# Side-chain swaps in a minibinder against a Bradymonadales cell surface protein

A tryptophan in a loop of the target, a cell surface protein from Bradymonadales, offers its broad ring to several binder side chains at once. Other aromatic residues and a few charged ones complete the site. The binder has 63 residues and four helices.

Target sequence: MKIALGVAIGGLGLSACVEDPEPARTALPYATGVEHFSPGPGAGWGAAHFPELVLGPPQGALNSAAAAGRDEVLSLGAGGEIVLSFEGLIMDGPGADFVVFENPFWIRNDPTQVWYELGEVSVSQDGESWHTFPCAAGGGEQPGQWPGCAGWSPTRVYDAEAMLPLDPAQTGGDAFDLADLGLEWARYVRVRDLLDDGNSTLDNVGFDLDAVGVVHSEAPPSEEK

Starting binder: RPLNITKEDRKELKELKRILQEGDAESALYSPEYQEQFNQIESADDFIAVMKKMVKEEVGLDV

Predicted complex (target, then binder):
């Protein structure tokens, strides 16, 4: 045995770090995994950076511009769908419970004139039974709004840590309330590129997923390890 | 005054976006230069013209 290897230096390393434990950290309230991605025709944008580009906070608002880069958004393609998972549960609370971030913008800075590409949003508790928000793809009562759809509210998250807890009135994005589905919690979010009129080559090029964030969360159970 | 963007106009705008994506130029759609041009359009035809200009400048195609 070498003296340097078996020497008390290793054993006397004086585990000084033992007396300085790290505090518990709260994860940022964004998706941490992709359970499933089924791209449709016209997909490909963002594929080289998948899955990381749809995990964590939205990237568009960080630069004061809507996200458009190959490393920022993922095109789903015509009728394409993606299922996201989170570190904890999405809980039903006052108002919206989660937010879907896409890259729409206001034409002429007019919130009634939106460049939009719509997505259908569903949630699941078990990954098998899905509950879908009714999407007003023809538009809502007010111009520039498509209630229940993703893809029409511009992203405004410019500092992911400073803008916690998420408040959709401040963050932008399209907000969803589990109470509208009669659910007290969800584990998974599914986004599907919405078909407008059955012309998949024209209507489904463009839903670009940036991120999904949680407004009301419950920490995951402690792991037994 | 609101723009009258018809269903046919939306189809053309989406096709122009697809051409930008295939030409590796979609980010231009969101650039400050082109966003300012969109801020100054007065019709759906102007919007389409700006998009066609973008395709020509960024992808090199006359559409």

Every structure and binding outcome described here is computed, not measured. Each mutant is built from and compared with the reference, the best design so far.

## Q21K

Binder Gln21, in helix 1, rests against target Trp45 and hydrogen-bonds to Ser75. Can lysine take its place?

Predicted affinity decreases, and Gln21 stays. The mutant cannot be placed reliably on the target, so its contacts offer no explanation.

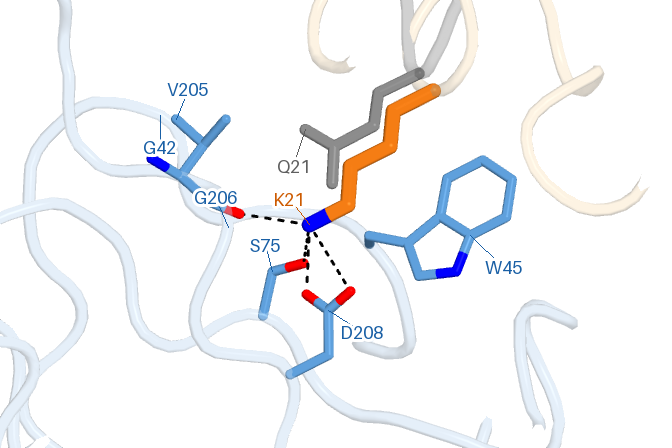
Q21K near target Trp45 and Ser75, with the old side chain gray, the new one orange and target residues blue. The close-ups each come from a single predicted structure, whose polar contacts are dashed; the discussion ignores those that don't recur across predictions.

## F38M

What if binder Phe38, which meets target Phe105 from helix 3, becomes methionine?

The modelled interface deteriorates. Met38 only grazes target Arg108, and contacts with target Glu117, Ser75 and Trp115 are lost elsewhere. The ring may help seat this version of the binder, and it stays.

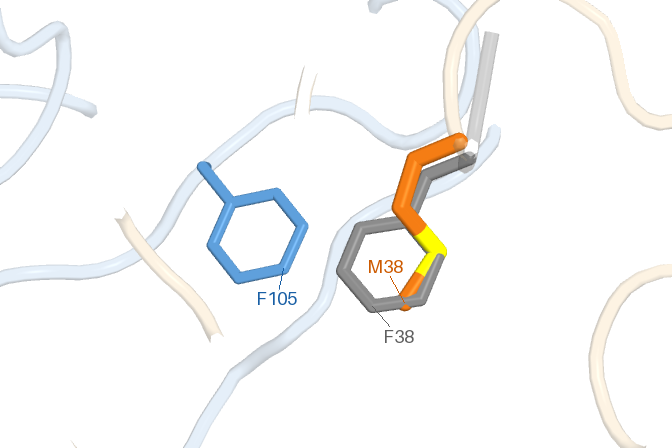
F38M beside target Phe105.

## S27P

Binder Ser27, in helix 2, just brushes target Ala68. What does proline do here?

Predicted affinity increases, making this mutant the reference. Pro27 nestles against target Trp45 and Ala68, while binder Ile41 gains a backbone hydrogen bond to target Arg108. A compact nonpolar ring probably fits this patch more closely than serine does.

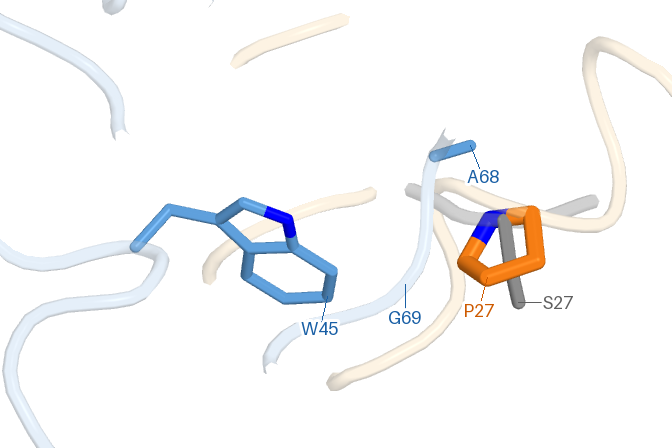
S27P with target Trp45, Ala68 and Gly69.

## R18A and E26Y

Binder Arg18, in helix 1, skims target residues 203 to 205. Binder Glu26, in helix 2, lies against target Trp45, near the similarly charged Asp208. How do alanine and tyrosine, respectively, compare?

The modelled interface improves, and both swaps are kept. Ala18 makes no lasting contact. Tyr26 touches target Trp45, Ala68 and Asp208 and hydrogen-bonds to Asn103 and Asp208, although binder Phe38 loosens from target Phe105. Trading charge repulsion for hydrogen bonds plausibly helps, but neither swap is tested alone.

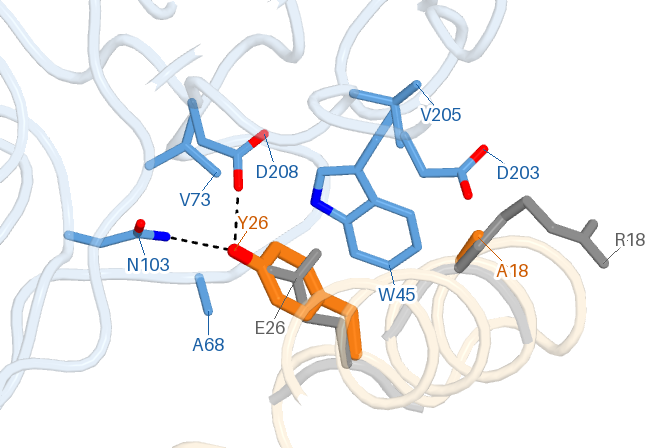
E26Y and R18A with target Trp45, Asn103, Val205 and Asp208.

## F47R

From helix 4, binder Phe47 presses against target Ile107 and Trp115. What happens with arginine?

Predicted affinity decreases sharply, so Phe47 remains. Arg47 reaches the same partners, but amid other shifts binder Arg1 loses its backbone hydrogen bond to target Arg108. The likely cost is drawing a charge out of water onto a hydrophobic patch.

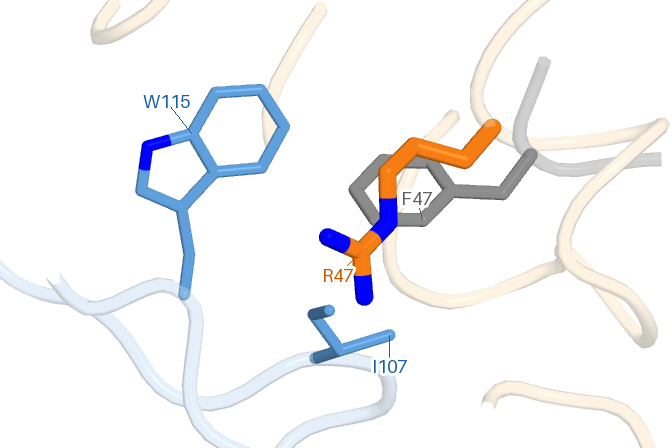
F47R against target Ile107 and Trp115.

## R1K and K17R

Binder Arg1 makes a backbone hydrogen bond to target Arg108. In helix 1, binder Lys17 lies along target Trp115 and Glu117, forms salt bridges with Glu117 and Asp208, and hydrogen-bonds to the Gly206 backbone. What if the two trade identities?

Predicted affinity is essentially unchanged, and the reference stands. Lys1 keeps the backbone bond. Arg17 retains both salt bridges and adds a bond to the target's Val205 backbone, while binder Met51 leaves target Trp115. Either long cation seems to suit this acidic spot.

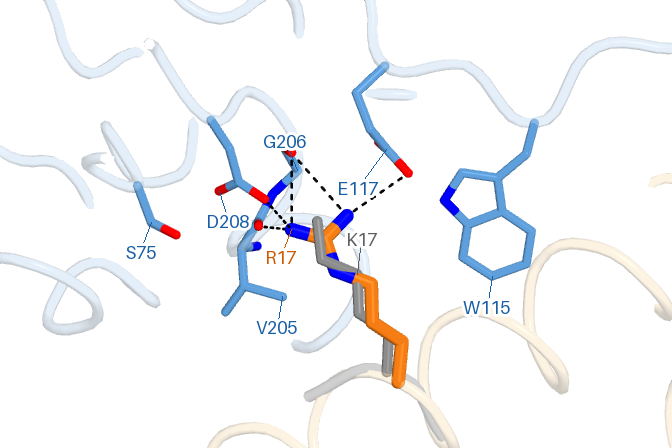
K17R among target Trp115, Glu117, Val205 and Asp208.

## L29F

Binder Leu29, in helix 2, contacts target Phe105 and Trp115. How does phenylalanine fare beside these rings?

The modelled interface deteriorates, leaving Leu29 in place. Phe29 meets the same pair, but binder Lys17 loses its bond to target Gly206, and binder Met51 loses target Trp115. The extra bulk may displace its neighbours.

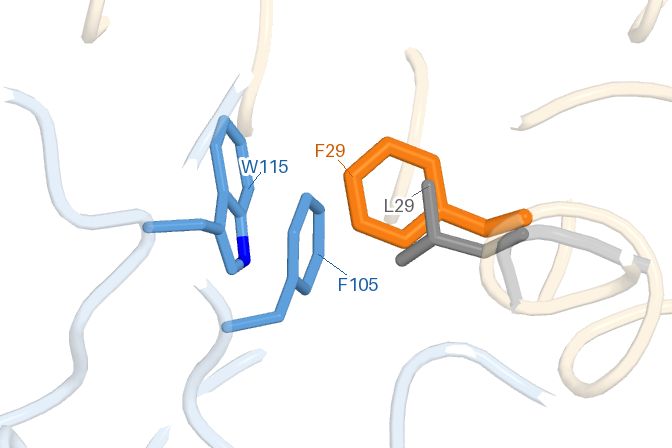
L29F with target Phe105 and Trp115.

## P2E and Q21R

Binder Pro2, in the opening loop, lightly touches target Arg108 and Gln113, while binder Gln21 engages target Trp45 and Ser75. What follows from glutamate at 2 and arginine at 21?

A large decrease in predicted affinity rules the pair out. Glu2 remains peripheral. Arg21 contacts target Trp45 and Asn204 and forms a salt bridge with Asp208, while binder Tyr26 loses target Trp45 and both hydrogen bonds. Arginine may compete with the tyrosine, though P2E could also contribute.

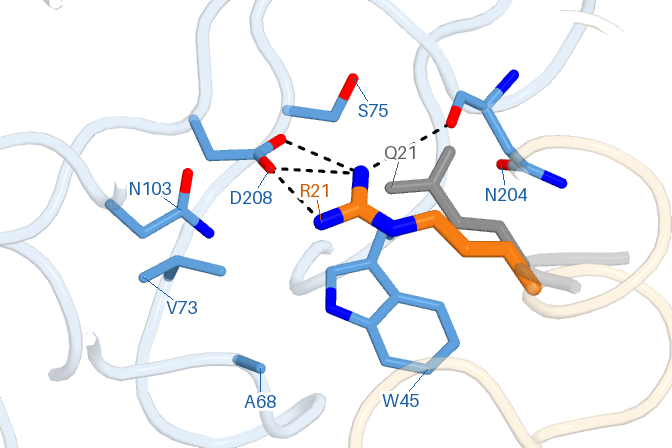
Q21R with target Trp45, Asn103, Asn204 and Asp208.

## K17H and Q35L

Binder Lys17 bridges target Glu117 and Asp208, and binder Gln35, in helix 3, leans on target Phe105. Can histidine and leucine fill these roles?

Predicted affinity decreases steeply, and neither swap is kept. No dependable bound arrangement emerges. Histidine, shorter and mostly neutral, would probably miss the salt bridges, but its effect cannot be separated from leucine's.

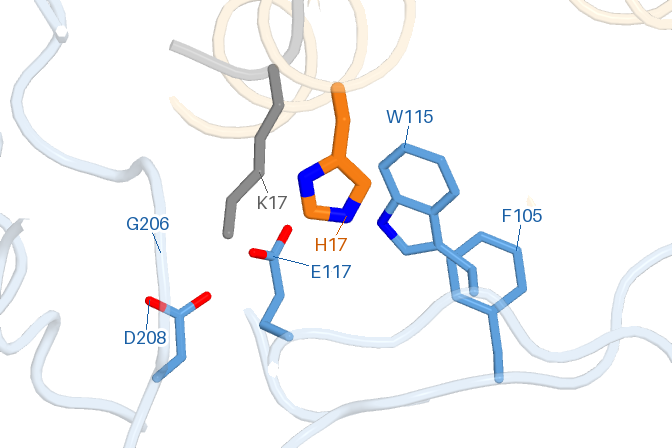
K17H near target Trp115, Glu117 and Asp208.

## L3M

In the opening loop, binder Leu3 lies against target Arg108 and makes a backbone hydrogen bond to Gln113. Does methionine change anything?

The modelled interface is about as good as before, and Leu3 stays. Met3 preserves both interactions and also rests on target Gln113, suggesting that a similarly sized nonpolar chain suffices.

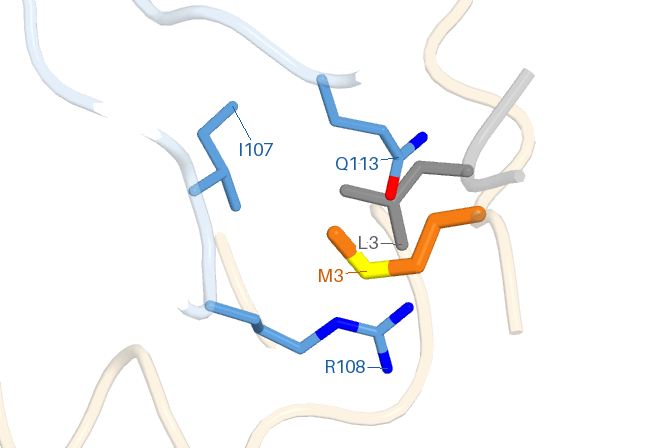
L3M beside target Ile107, Arg108 and Gln113.

## D24E

Binder Asp24, in the loop before helix 2, forms a salt bridge with target Arg70. What does a longer acid do?

Predicted affinity holds steady, so the reference keeps Asp24. Glu24 makes the same bridge, and charge appears to matter more than length here.

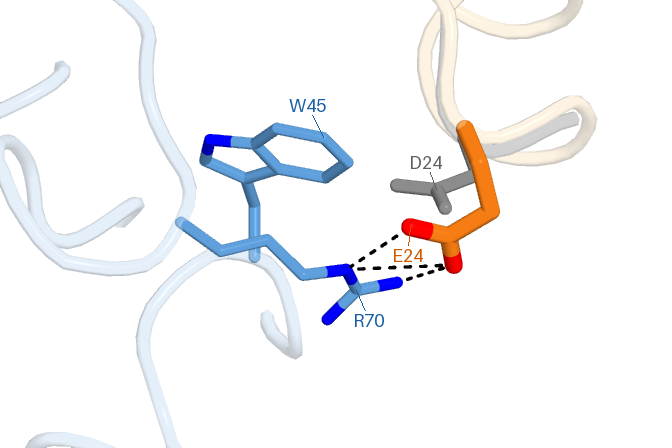
D24E with target Trp45 and Arg70.

## Q21R

What if arginine replaces binder Gln21, the partner of target Trp45 and Ser75, with no accompanying swap?

Predicted affinity decreases, and glutamine is retained. Arg21 keeps both contacts and adds a salt bridge to target Asp208, while binder Met51 slips off target Trp115. These contacts do not clearly explain the decline, although lysine's result also suggests that long cations fit poorly here.

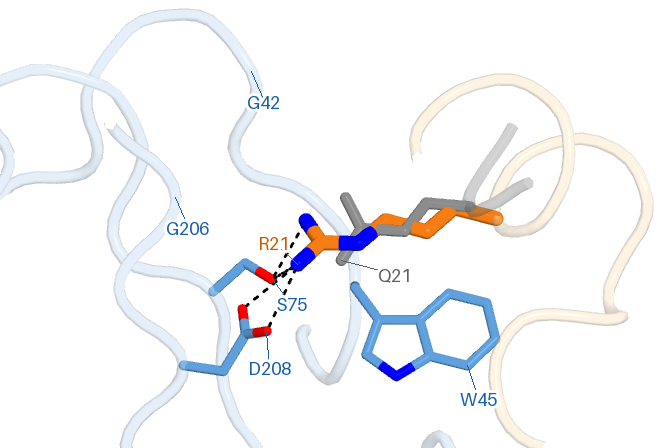
Q21R near target Trp45, Ser75 and Asp208.

## P27F

Binder Pro27 sits against target Trp45 and Ala68. How does an aromatic ring compare?

The modelled interface deteriorates, and Pro27 stays. Despite its size, Phe27 makes only glancing contact with those residues. Compact shape seems to count for more than hydrophobic area.

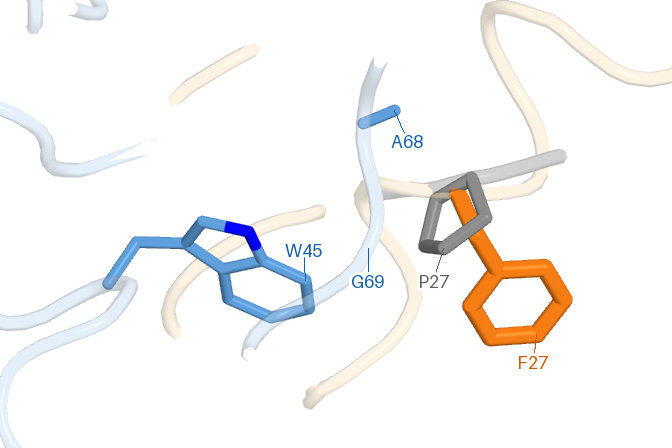
P27F beside target Trp45, Ala68 and Gly69.

## F38I and I41T

Binder Phe38 now only skirts target Phe105 and Arg108. In the following loop, binder Ile41 rests on target Arg108 and bonds to it through the backbone. What do isoleucine at 38 and threonine at 41 bring?

Predicted affinity increases, and this mutant becomes the reference. Ile38 faintly contacts target Ile107 and Arg108, Thr41 keeps only the backbone bond, and binder Pro2 settles against target Gln113. The ring at 38 may be dispensable once it has loosened from Phe105, but the contacts leave the gain largely unexplained, and neither swap can be credited alone.

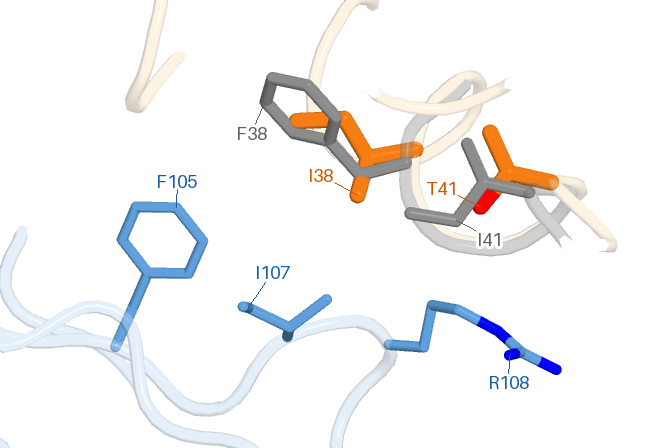
I41T and F38I with target Phe105, Ile107 and Arg108.

## L3G

Binder Leu3 still engages target Arg108 and Gln113. What happens when glycine removes its side chain?

The modelled interface deteriorates, so leucine remains. Gly3 scarcely reaches target Gln113, and binder Arg1 and Pro2 lose their holds on target Arg108 and Gln113. Lost packing and added flexibility probably loosen the whole loop.

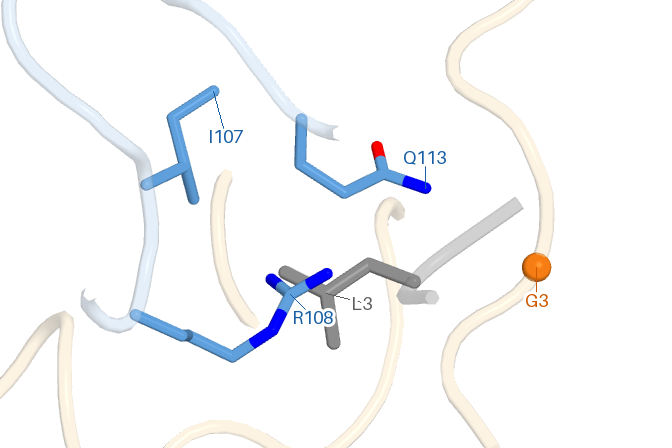
L3G near target Arg108 and Gln113.

## E15N and E58H

Binder Glu15, in helix 1, grazes target Leu202, and binder Glu58, in helix 4, has no stable target partner. Do asparagine and histidine make a difference?

Predicted affinity stays about level, and the reference is unchanged. Neither new residue holds a target contact, so both positions appear peripheral.

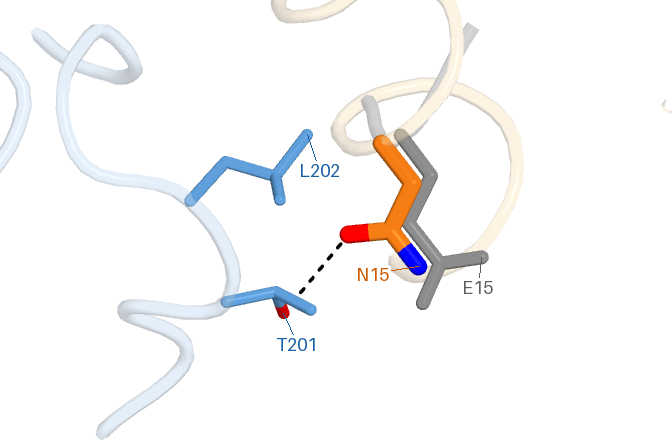
E15N with target Thr201 and Leu202.

## Which design comes out ahead?

The best design carries R18A, E26Y, S27P, F38I and I41T. Its predicted affinity is far above that of the start, and its interface is modelled with confidence.

Final binder: RPLNITKEDRKELKELKAILQEGDAYPALYSPEYQEQINQTESADDFIAVMKKMVKEEVGLDV

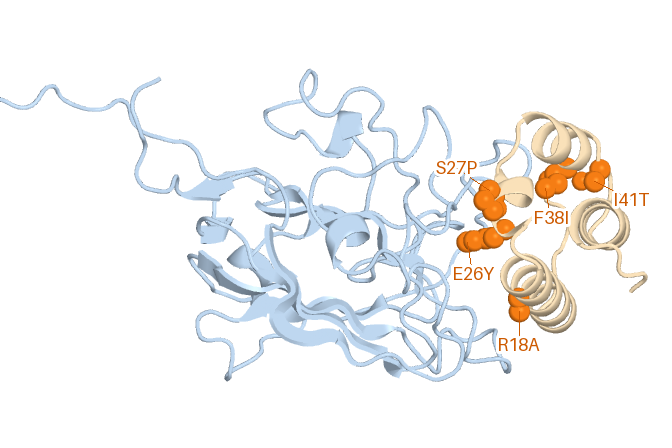
The final complex, with the target pale blue, the binder pale orange and side chains that differ from the start as orange spheres.

## What does this target want from a binder?

The predictions favor nonpolar cover for target Phe105, Ile107 and Trp115, supplied by binder Leu13, Leu29, Phe47 and Met51. Around target Trp45, they favor glutamine at binder position 21, a hydrogen-bonding tyrosine at 26 and compact proline at 27, with binder Tyr30 bonding to target Asn103 nearby.

The preferred models also pair a long cation at 17 with target Glu117 and Asp208, and either acid at 24 with target Arg70. Leucine or methionine at 3 holds the opening loop against target Arg108, where binder Ile38 and Thr41 are favored as a pair.

The predictions argue against arginine at 47, long cations at 21, phenylalanine at 27 or 29, glycine at 3, and K17H combined with Q35L. Where existing side chains already fit closely, extra bulk or an added salt bridge need not raise predicted affinity.